Substitutions in a nanobody designed against a TPR repeat-containing protein

The target was a TPR repeat-containing protein from Planctomycetota, or possibly one domain of it. The site was largely helical and mixed nonpolar side chains with several glutamates. All structures and binding effects described here, however plausible, were computed and not measured.

Target sequence: MSRREKIEAMLVDDPTDTFLRYSLAMEFRSEGNSEQSLEKLGELTRDKEPYVPAFFMAGQQLVELGRVDEARGMLRDGIEEARRQGNSHAAAEMSELLASLGSLGEGSDADEDDDL

Starting nanobody sequence: QVKLQQSGGGLVQPGGSLRLSCAASESLGNFLIEGWYRQAPGNQRELVATITLGGSTNYADSVKGRFTISRDNAKNTVYLQMNNLEPGDTAVYYCNLVRPKSFSSTERYWGQGTQVTVSS

Residues were numbered sequentially along each chain, not by an antibody scheme. In the starting binder, the first running best, CDR1 and CDR2 lay near target V63, E64, S100 and L101, while CDR3 reached target Y22, F56, E93 and E96.

With L32E and G54I, the binder was predicted to grip the target far more loosely than the running best. Binder L32 had rested against target V63 and E64, which G54 only grazed, and the mutant could not be placed reliably. Repulsion from E64 or crowding by the isoleucine may have contributed, but the two were not separated.

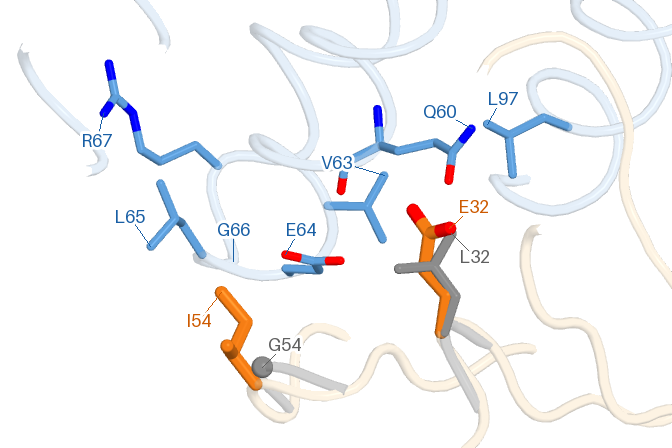
L32E and G54I overlaid on the earlier pose near target V63, E64 and G66, with old side chains gray, new ones orange and target residues blue. Here and below, any dashes link polar atoms that lie close in one sampled model; the description keeps to bonds found in a majority of the models.

When R108H was introduced into CDR3, predicted binding weakened sharply. The arginine had hydrogen-bonded to target S100 and the E96 backbone. No dependable binding mode emerged with histidine, whose shorter, stiffer side chain may have fitted poorly.

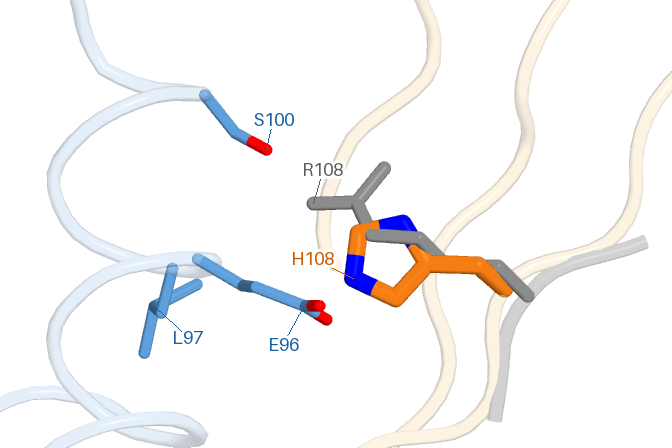
R108H beside target E96, L97 and S100.

For modelled binding, S104F in CDR3 was neutral and was not kept. The serine had touched target F56, whereas phenylalanine also reached P53, A90, E93 and M94. The contacts did not explain why this broader coverage brought no gain.

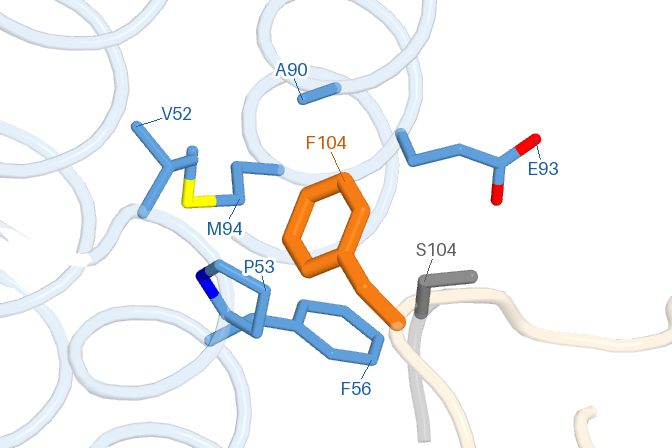
S104F among target P53, F56, A90 and M94.

The predicted consequence of T50E with N58D was a large loss in binding. Both original CDR2 residues had hydrogen-bonded to the target backbone, T50 at S100 and N58 at L101, and the mutant's placement was uncertain. Carboxylates cannot donate hydrogen bonds to backbone carbonyls, a possible problem at either position.

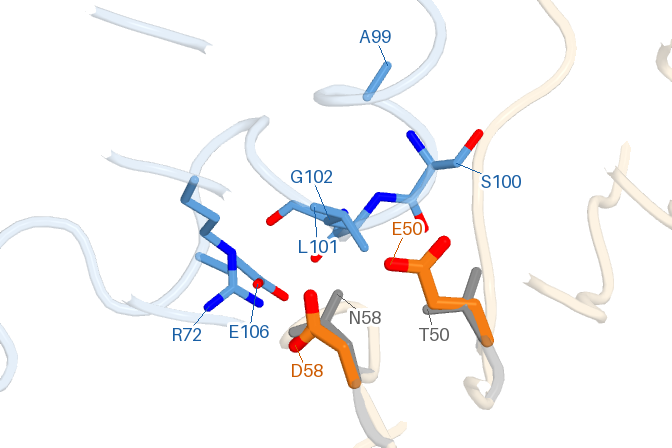
T50E and N58D overlaid on the earlier pose near target R72, S100 and L101.

In the model, S56Y weakened the interface. This CDR2 serine had formed a hydrogen bond with the backbone of target G66, in a loop. The mutant gave no trustworthy complex, perhaps because the ring was too bulky for that close approach.

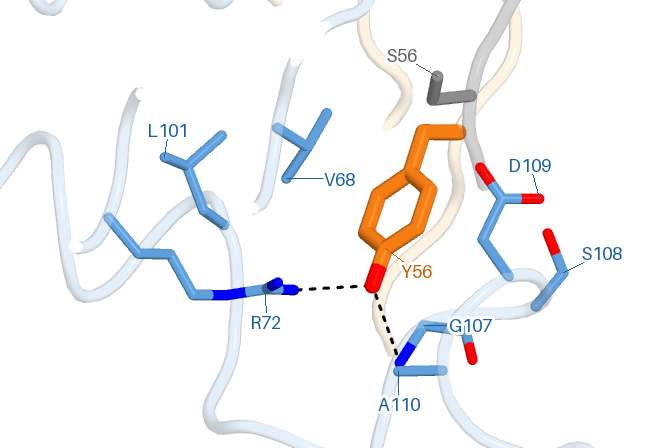
S56Y near target V68, R72 and L101.

The F103R mutant was expected to bind less avidly than the running best. In CDR3, F103 had lain against target Y22 and M57, and with arginine the binding geometry was unresolved. A charged group probably suited these aromatic and nonpolar neighbours less well.

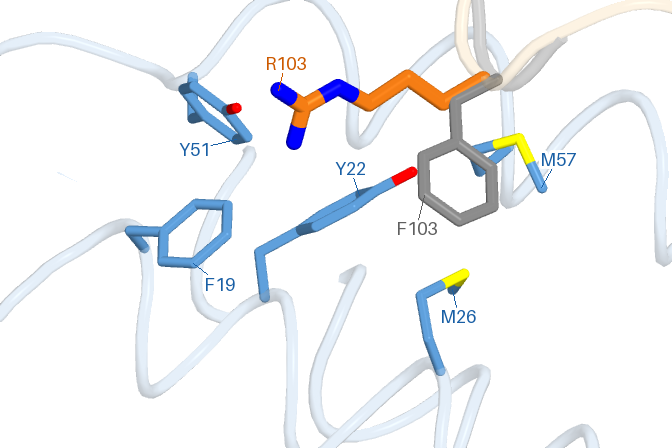
F103R near target Y22, Y51 and M57.

Once T106I was made, the binder was predicted to hold the target more tightly, and this mutant became the running best. The CDR3 backbone kept its hydrogen bond to target E93, while the new side chain settled against F56, E96 and L97. Replacing a hydroxyl with a larger nonpolar group probably filled this patch better. Elsewhere, binder P100 met target Q60, and binder L47 lost contact with target S100.

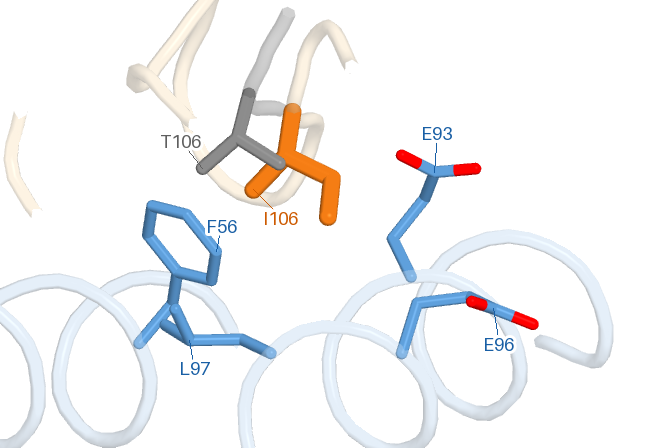
T106I beside target F56, E93, E96 and L97.

When I33V and Y59L were introduced together, computed binding declined. In CDR1, I33 had pressed against target S100 and L101, which the shorter valine scarcely reached, and binder S104 also lost target F56. CDR2 position 59 made no persistent target contact with either residue. This pointed toward the valine, although an indirect effect of Y59L remained possible.

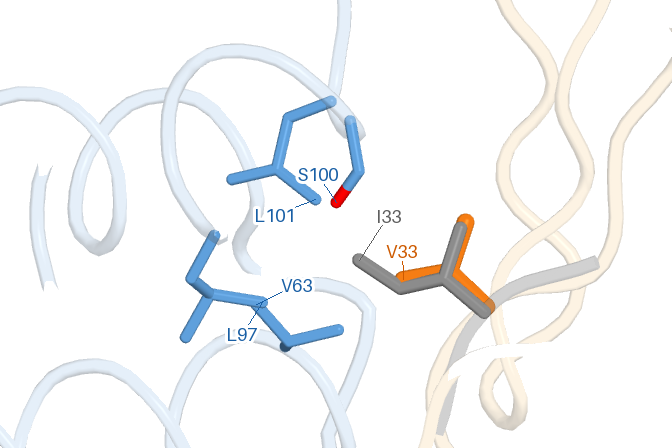
I33V near target V63, S100 and L101.

The CDR3 pair F103Y and S105Y was detrimental to predicted binding. Binder residue 103 shifted from target P53, its partner in the running best, to Y22 and M57, while residue 105 kept target E93 and added H89. Between them, binder S104 lost target F56, suggesting that one or both tyrosines had displaced the loop.

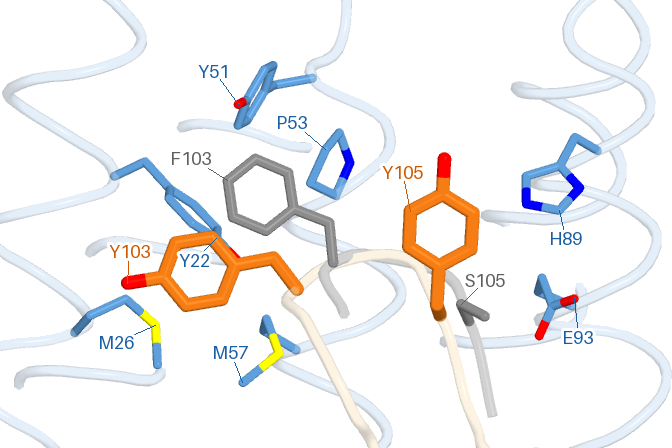
F103Y and S105Y with target Y22, P53, M57, H89 and E93.

For I106A, the computed effect on complex formation was a loss. Alanine preserved the backbone hydrogen bond to target E93 but gave up the packing against F56, E96 and L97, and several contacts elsewhere disappeared. New backbone hydrogen bonds, from binder K101 to target Q60 and binder S102 to target Y22, apparently did not compensate.

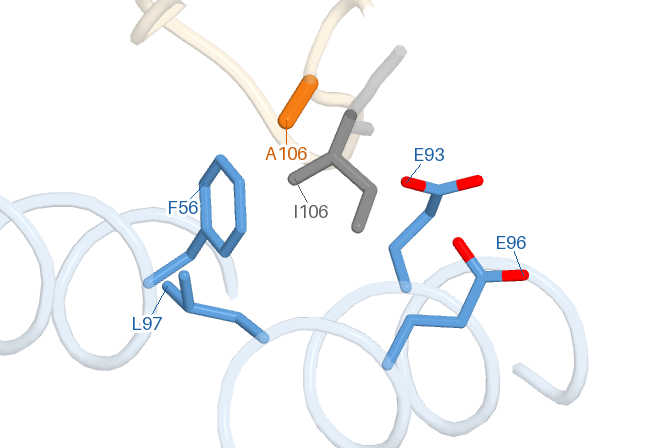
I106A beside target F56, E93, E96 and L97.

According to the model, S104M strengthened the interface, and it joined T106I in the running best. The serine had contacted target F56 and A90, and methionine added P53 and M94. Binder S56 also gained contact with target V68. Because phenylalanine had reached similar residues without benefit, methionine's flexibility may have mattered, although phenylalanine was tried before T106I was present.

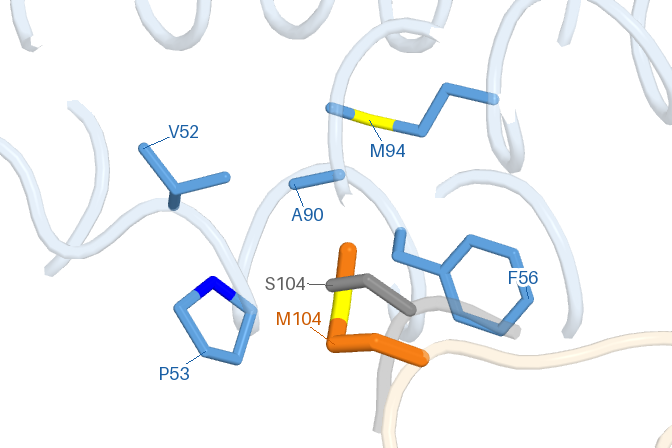
S104M among target P53, F56, A90 and M94.

The mutant carrying G54S and V98L was predicted to bind more avidly than the running best, and both substitutions were carried forward. In CDR2, S54 only brushed target V63 through G66, as glycine had. In CDR3, L98 extended a marginal contact with target S100 to E96 and L97. Binder L47 and T50 regained their contacts with target S100, while binder L32 lost target Q60 and binder S56 lost target G66 and V68. The binder may have settled differently, but neither substitution could be credited alone.

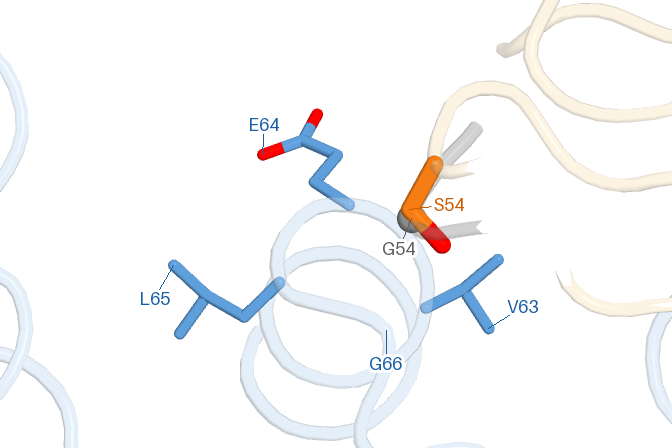
G54S beside target V63, E64, L65 and G66.

With N58S, the binder was expected to grip about as tightly as the running best, which was retained. The asparagine had leaned on target L101, whereas serine only skimmed that region. Binder T50 picked up packing against L101, possibly offsetting the change, while binder L47 lost target S100.

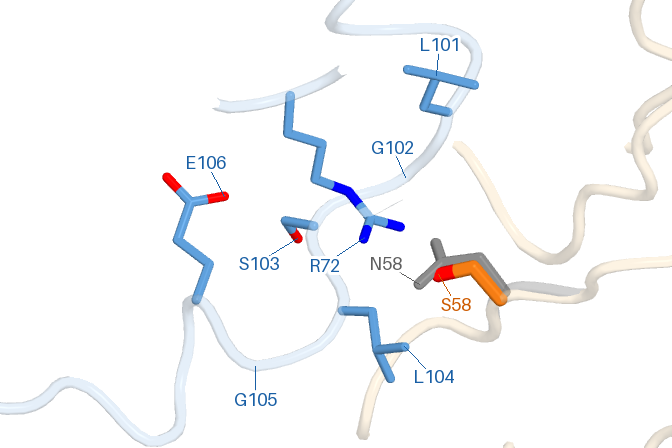
N58S near target R72, L101 and G102.

When R108L was introduced, predicted binding stayed about the same, and arginine was kept. Leucine gave up the salt bridge to target E96 and the hydrogen bonds to its backbone and to S100, but rested against E96 instead. Binder L98 and M104 gained contacts with target L97 and V52, respectively. Packing could apparently replace the polar bonds here, although histidine had not served in the starting design.

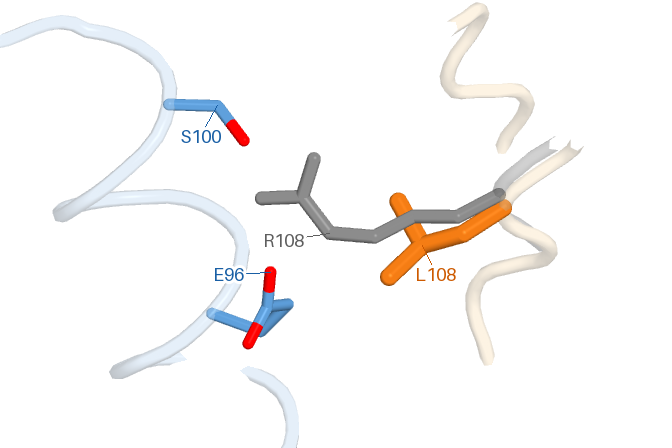
R108L beside target E96 and S100.

For computed binding, M104K was strongly detrimental. Methionine had nestled among target P53, F56, A90 and M94, with a hydrogen bond from its backbone to H89. Lysine made only glancing contact with target F56, H89 and E93. As both side chains are long and flexible, the cost of burying a charge was the likely cause.

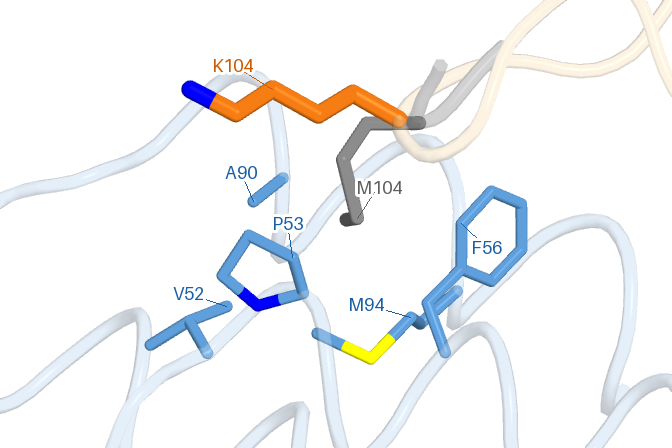
M104K with target P53, F56, A90 and M94.

The modelled consequence of the reversion I106T was a large loss in binding. The backbone hydrogen bond to target E93 survived, but packing against F56 and E96 vanished, and binder M104 lost target M94. The isoleucine may therefore also have helped to seat the methionine.

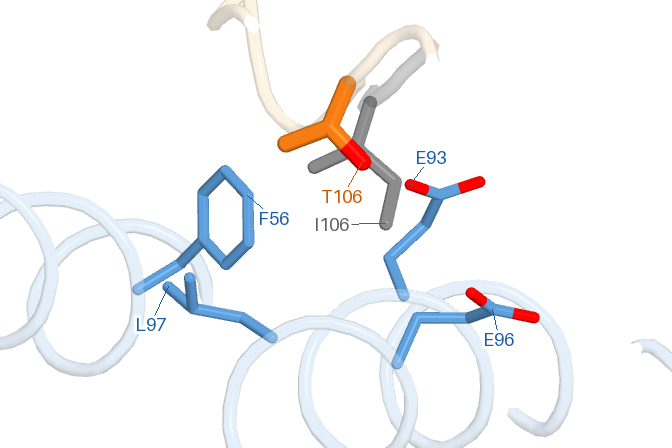
I106T beside target F56, E93 and E96.

The model indicated that I33Q greatly weakened the interface. Isoleucine had sat against target S100 and L101, and the glutamine mutant could not be positioned with confidence. Together with the valine-containing mutant, this suggested a need for both nonpolar character and sufficient size.

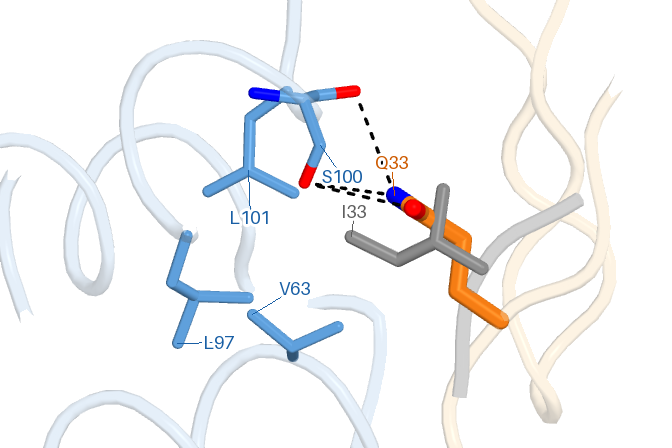
I33Q near target V63, L97, S100 and L101.

The best design overall carried G54S, V98L, S104M and T106I. It was predicted to bind far better than the starting nanobody, with a confidently modelled interface.

Final sequence: QVKLQQSGGGLVQPGGSLRLSCAASESLGNFLIEGWYRQAPGNQRELVATITLSGSTNYADSVKGRFTISRDNAKNTVYLQMNNLEPGDTAVYYCNLLRPKSFMSIERYWGQGTQVTVSS

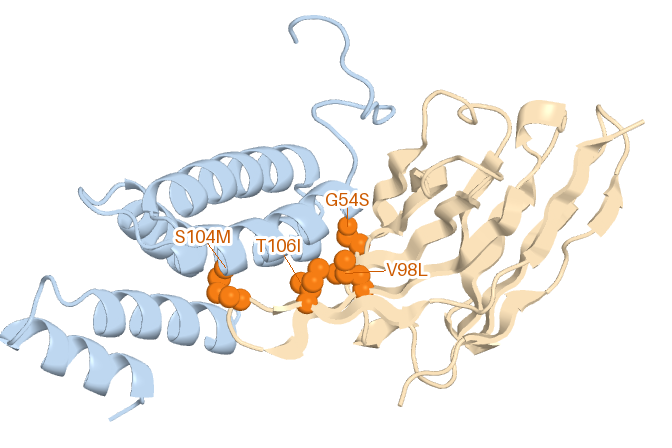
The final complex, with the target pale blue, the binder pale orange and the side chains changed by G54S, V98L, S104M and T106I as orange spheres.

Overall, the predictions favored a binder whose CDR3 covered the surface around target F56 with aliphatic side chains: a flexible methionine at 104, reaching target P53, A90 and M94, and an isoleucine at 106, with its backbone bonded to target E93. They also favored keeping binder F103 against target Y22 and P53, and binder I33 against target S100 and L101. Binder L32 and T50, and the S54 and L98 pair, were supported only by combined substitutions. Binder position 108 accepted arginine or leucine, and position 58 asparagine or serine. In the binder, the predictions argued against positive charge at 103 or 104, smaller residues at 106, glutamine at 33, tyrosine at 56 and histidine at 108. They also disfavored paired tyrosines at 103 and 105, and the combinations that placed acidic side chains near target E64 or the backbone of target S100 and L101.